Shaping a nanobody against a thioesterase domain

The surface covered by this nanobody lay on a thioesterase domain-containing protein from Nitrobacteraceae. Aromatic strand residues and a neighbouring helix formed a hydrophobic patch, bordered by charged side chains and loops with exposed backbone. All structures and outcomes described here were computed, and none was tested experimentally.

Target sequence: MTGLSEARADVPPGAQLLGREWLGFDGEVTSIRFEAKPSFTNRHGTIQGGFLAAMLDSATGLGALAALPATQTVITKTLATRFLKPARTGPITAKAKVLSQTGRDMIVEADLIDAENVTVATATAELRILDKR

Starting nanobody: EVQLVESGGGLVQPGRSLTLSCAASGFSVEFYVMGWYRQAPGKQRELVAAIRVQNPYYADSVKGRFTISRDNAKNSIYLQMNSLRPEDTALYYCAAEPLEPIAEYRYWGQGTQVTVSS

With each chain numbered sequentially, the binder's F31, V53 and L99 initially gathered around target W22, while its R52 and N55 hydrogen-bonded to target backbone. Binder Y32 and Y107 hydrogen-bonded to target D10, and binder E97 and E100 formed salt bridges with target K132 and R20, respectively. Each mutant was made from the current lead, the best design up to that point.

Introduced into this binder, F to Y at position 31 and E to D at position 100 were a large setback for predicted binding. Binder F31 had rested on target W22, and E100 had lain against target P12, L62 and L65 while pairing with R20. The mutant could not be placed reliably, and neither swap could be blamed alone.

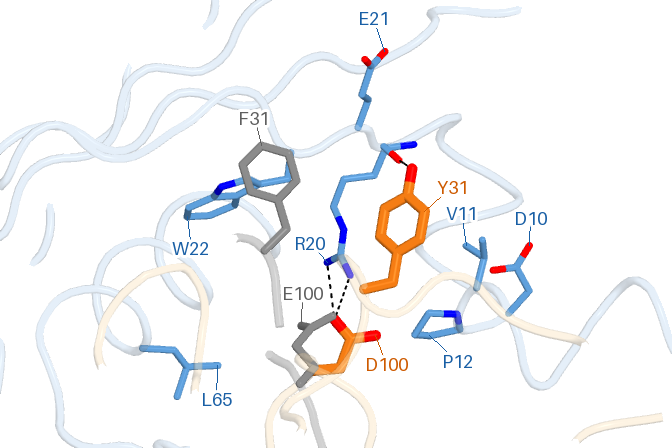
The swaps F to Y at position 31 and E to D at position 100 near target R20 and W22, with old side chains gray, new ones orange and target residues blue. In every panel, a dashed line is a polar contact in that particular model; a bond that most other predictions lack is treated as absent in the text.

The predicted affinity of the mutant with R to N at position 52 and Y to N at position 107 stayed roughly level with the current lead. Binder N52 still hydrogen-bonded to target backbone, while N107 let go of target D10. The pose shifted, and new contacts from binder L99 and P101 to target L65 may have compensated. The starting design was kept.

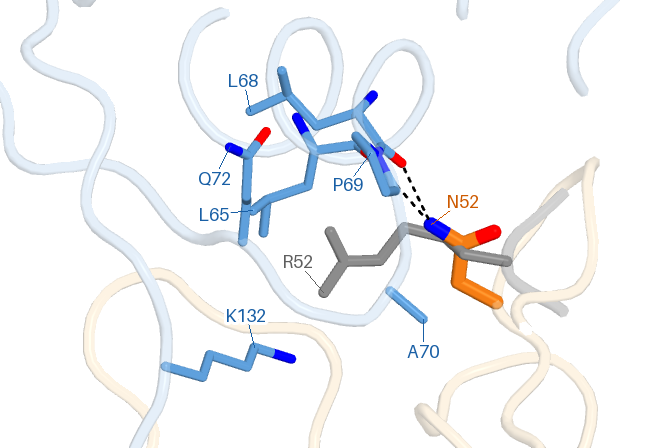
R to N at position 52, beside target L65, L68 and A70.

With V to I at position 33, modelled binding came out stronger, and this mutant became the current lead. Either side chain only grazed the target. The pose shifted, however, bringing binder F27 onto target E6 and pairing the backbone of binder S28 with that of target L4 and S5, so the benefit was probably indirect.

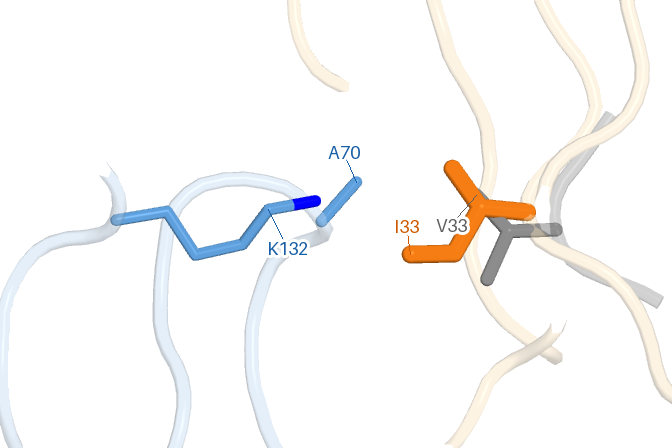
V to I at position 33, near target A70 and K132.

Introduced together, S to D at position 28 and Y to V at position 107 were a setback for predicted binding. Binder position 28 lost its hydrogen bonds to target L4 and S5, and valine, short and without a hydroxyl, did not replace tyrosine on target D10. Either loss could have mattered.

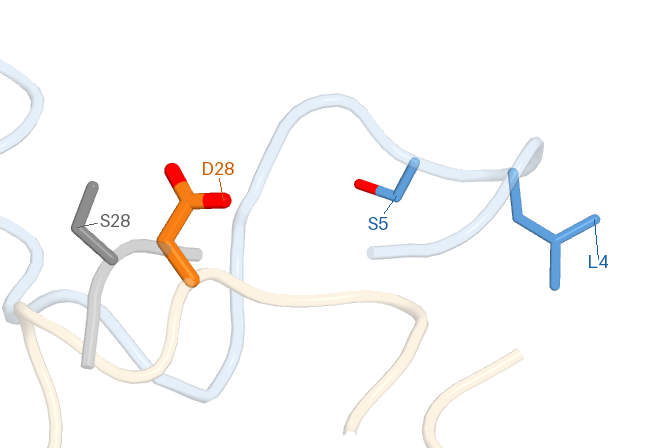
S to D at position 28, beside target L4 and S5.

The computed affinity of the mutant with only E to D at position 100 sank far below the current lead. Glutamate had reached target R20 and L62, whereas the mutant had no dependable placement. Aspartate keeps the charge but is one methylene shorter, so reach may have been limiting in the binder loop as it then stood.

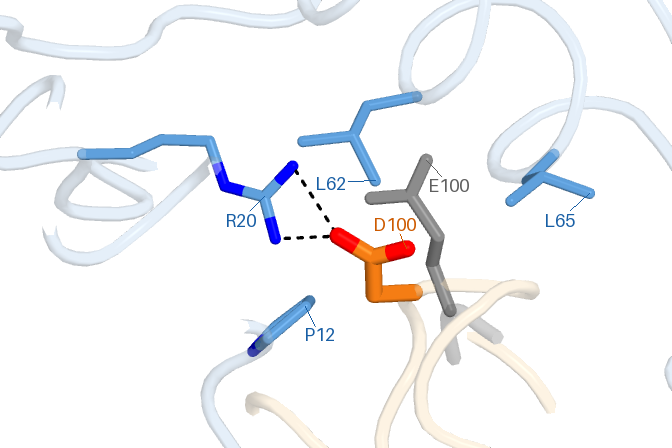
E to D at position 100, near target R20 and L62.

With E to I at position 100 and I to Y at position 102, predicted binding came out far weaker than for the current lead. No trustworthy pose emerged. Binder I102 had lacked a stable contact, so removing the partner of target R20 was a plausible cause, although the bulky tyrosine may have contributed.

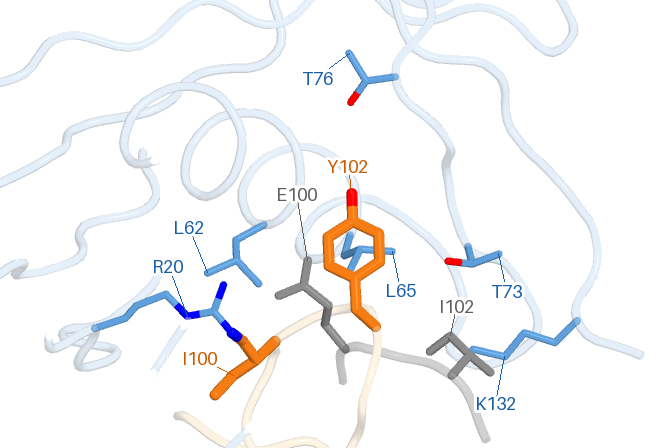
E to I at position 100 and I to Y at position 102, near target R20, L62 and T73.

Introduced into the current lead, N to V at position 55 and L to I at position 99 improved predicted binding, and both were kept. Binder position 55 traded hydrogen bonds to target backbone for nonpolar contact with target A67, L68 and P69, a stretch that seemed to suit valine. Binder position 99 moved from target W22 to L65. The two contributions could not be separated.

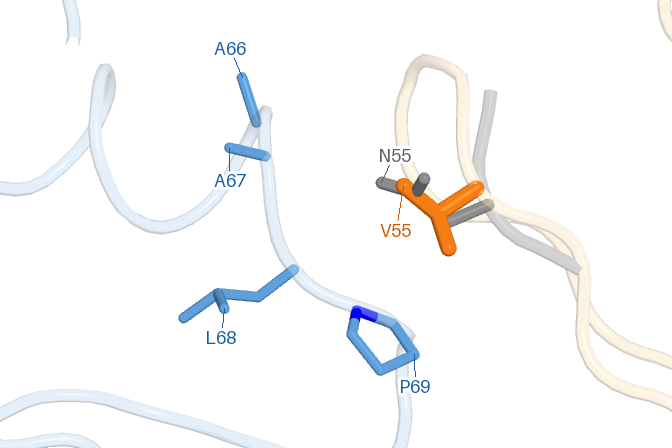
N to V at position 55, beside target A66 through P69.

The modelled affinity of the mutant with E to D at position 100 and P to S at position 101 rose above the current lead, and both swaps were carried forward. Binder D100 retained the salt bridge to target R20 despite lying near the like charge of target E6, while S101 only brushed target K132. Aspartate had fared badly before, so context evidently mattered. Removing the rigid proline may have let the loop accommodate a shorter acid, though the swaps at positions 55 and 99 were also present by then.

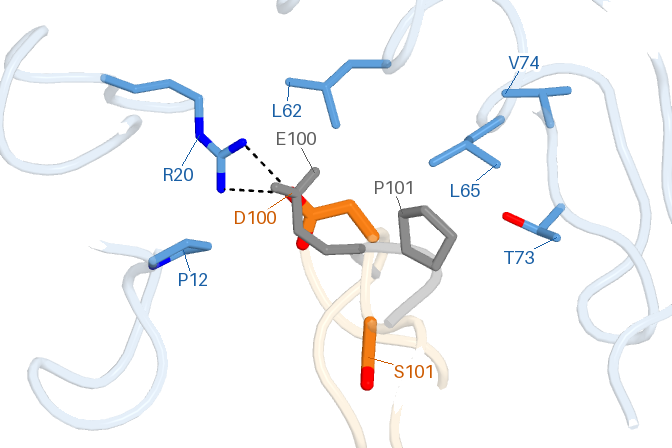
E to D at position 100 and P to S at position 101, near target R20, L65 and T73.

With Y to M at position 32 and I to W at position 33, computed binding came out far weaker. Methionine gave up the tyrosine's hydrogen bonds to target A7 and D10. Tryptophan added contacts with target A70 and K132, but the pose shifted and binder S28 and F31 left target S5, apparently a poor exchange.

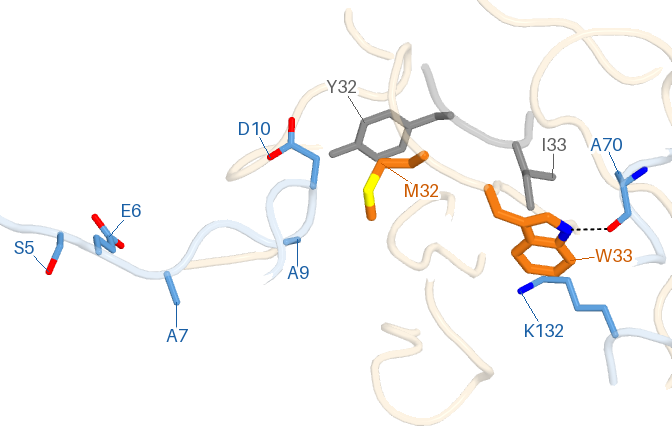
Y to M at position 32 and I to W at position 33, near target A7, D10, A70 and K132.

Introduced together, G to H at position 26 and D to N at position 100 were a predicted setback for binding. Binder position 26 hardly met the target in either form. Asparagine resembles aspartate in shape but is neutral, so the lost salt bridge to target R20 was the likelier explanation.

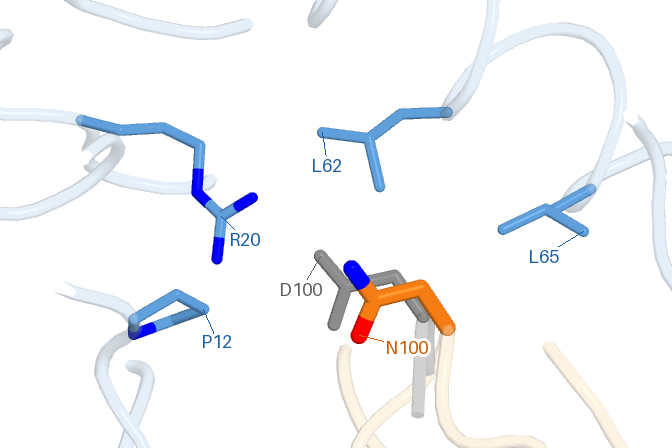
D to N at position 100, near target R20 and L65.

The predicted affinity of the mutant with V to D at position 53 fell far below the current lead. Valine had nestled among target W22, F25 and A66, and the mutant found no convincing pose. Burying a carboxylate there would probably strip away its water without offering a polar partner in return.

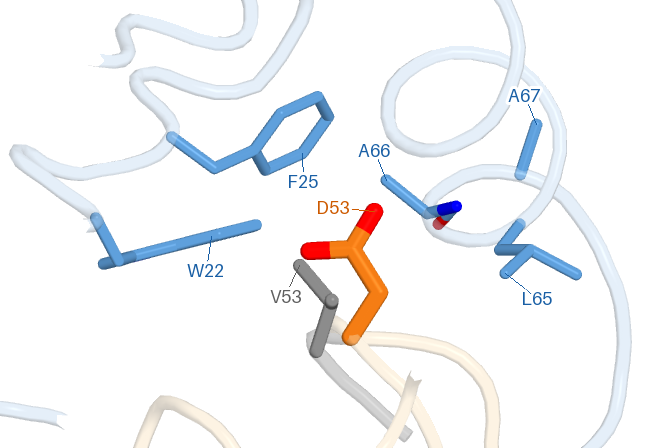
V to D at position 53, laid onto the earlier design's pose beside target W22, F25 and A66.

With Y to H at position 32 and D to Y at position 100, modelled binding came out far weaker than for the current lead. Histidine kept none of the old contacts with target E6, A7 and D10. Binder Y100 lay against target P12, R20 and L62 but could form no salt bridge, so added bulk apparently failed to repay the polar losses.

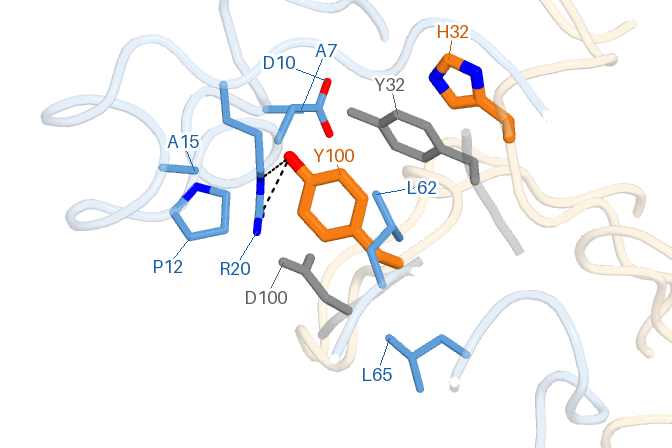
Y to H at position 32 and D to Y at position 100, near target D10, P12 and R20.

Introduced into the current lead, F to T at position 27 and R to S at position 52 were a large setback for computed binding. Threonine lost touch with target E6. Arginine had hydrogen-bonded to the backbone of target L65, L68, P69 and Q72, of which serine retained only L68. Since an earlier mutant had tolerated asparagine here, losing arginine may not have been the whole cause.

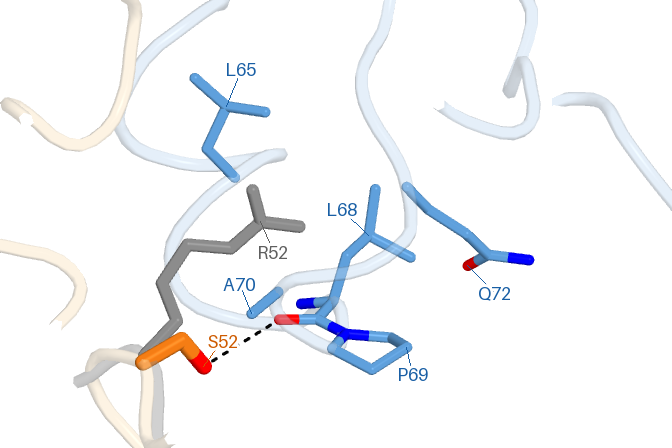
R to S at position 52, beside target L65, L68, P69 and Q72.

The expected affinity of the mutant with V to A at position 53 and R to K at position 106 rose above the current lead, and both swaps were kept. Alanine left target W22 but stayed against F25 and A66, while lysine formed a salt bridge with target D10 that arginine had not. Binder F31 also spread onto target L23, G24 and F25, perhaps using room freed by alanine. Either swap could have supplied the gain.

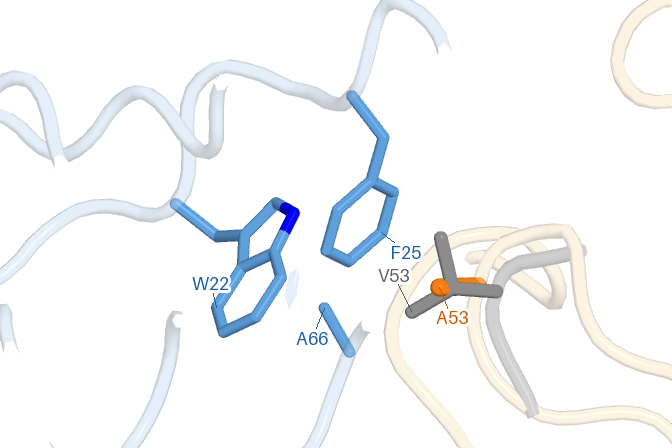
V to A at position 53, beside target W22, F25 and A66.

With Y to F at position 32 and I to L at position 99, predicted binding came out far weaker. Lacking the hydroxyl, binder F32 lost the hydrogen bonds to target A7 and D10, while leucine kept target W22 but lost F25. Earlier leads had carried L99, which suggested that the hydroxyl mattered more.

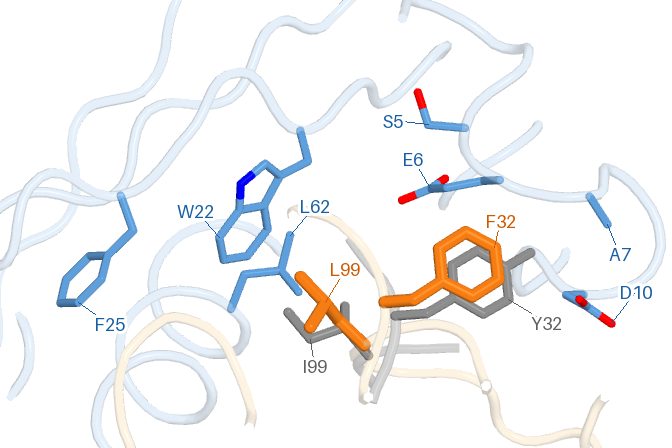
Y to F at position 32 and I to L at position 99, near target A7, D10, W22 and F25.

Introduced together, F to G at position 31 and V to N at position 55 were a large setback for modelled binding. Glycine removed a ring that had covered target S5 and W22 through F25. Asparagine exchanged valine's nonpolar contacts for a hydrogen bond to the backbone of target A66. Earlier leads had carried N55, so the missing ring was probably the heavier loss.

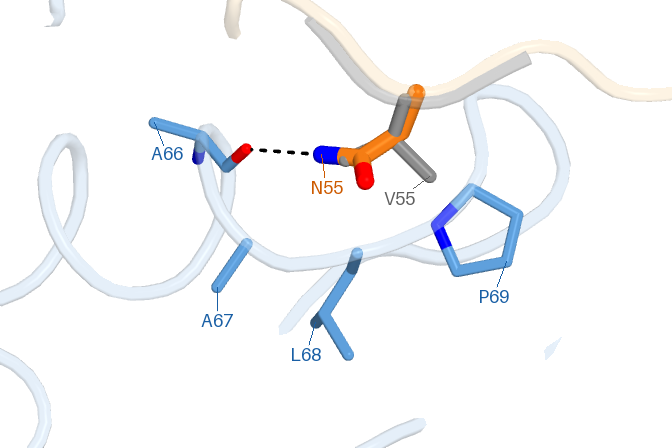
V to N at position 55, beside target A66 through P69.

The best design carried I33, A53, V55, I99, D100, S101 and K106, and was predicted to bind far better than the starting nanobody.

Final sequence: EVQLVESGGGLVQPGRSLTLSCAASGFSVEFYIMGWYRQAPGKQRELVAAIRAQVPYYADSVKGRFTISRDNAKNSIYLQMNSLRPEDTALYYCAAEPIDSIAEYKYWGQGTQVTVSS

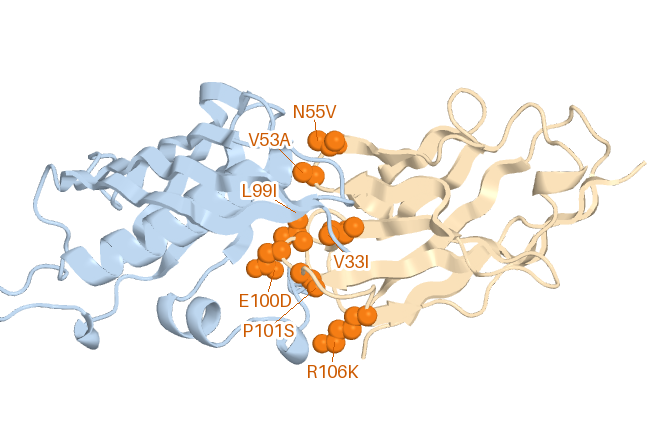
The whole final complex, with the target pale blue, the binder pale orange and side chains that differ from the start as orange spheres.

The predictions favored a binder that covered the target's hydrophobic patch with nonpolar side chains: an aromatic ring at position 31 and isoleucine at 99 over target W22 and F25, a small residue at 53 against target F25 and A66, and valine at 55 along target A67 to P69. Around that patch they favored matched polar partners. Binder Y32, K106 and Y107 converged on target D10, binder S28 and R52 hydrogen-bonded to exposed backbone, and an acid at position 100 paired with target R20, its preferred length apparently depending on the surrounding sequence.

The clearest things to avoid were a negative charge at binder position 53 and shortening the acid at 100 in an otherwise unchanged loop. Less directly, because the swaps came in pairs, the predictions also disfavored neutralizing position 100, replacing the tyrosine at 32 and removing the ring at 31.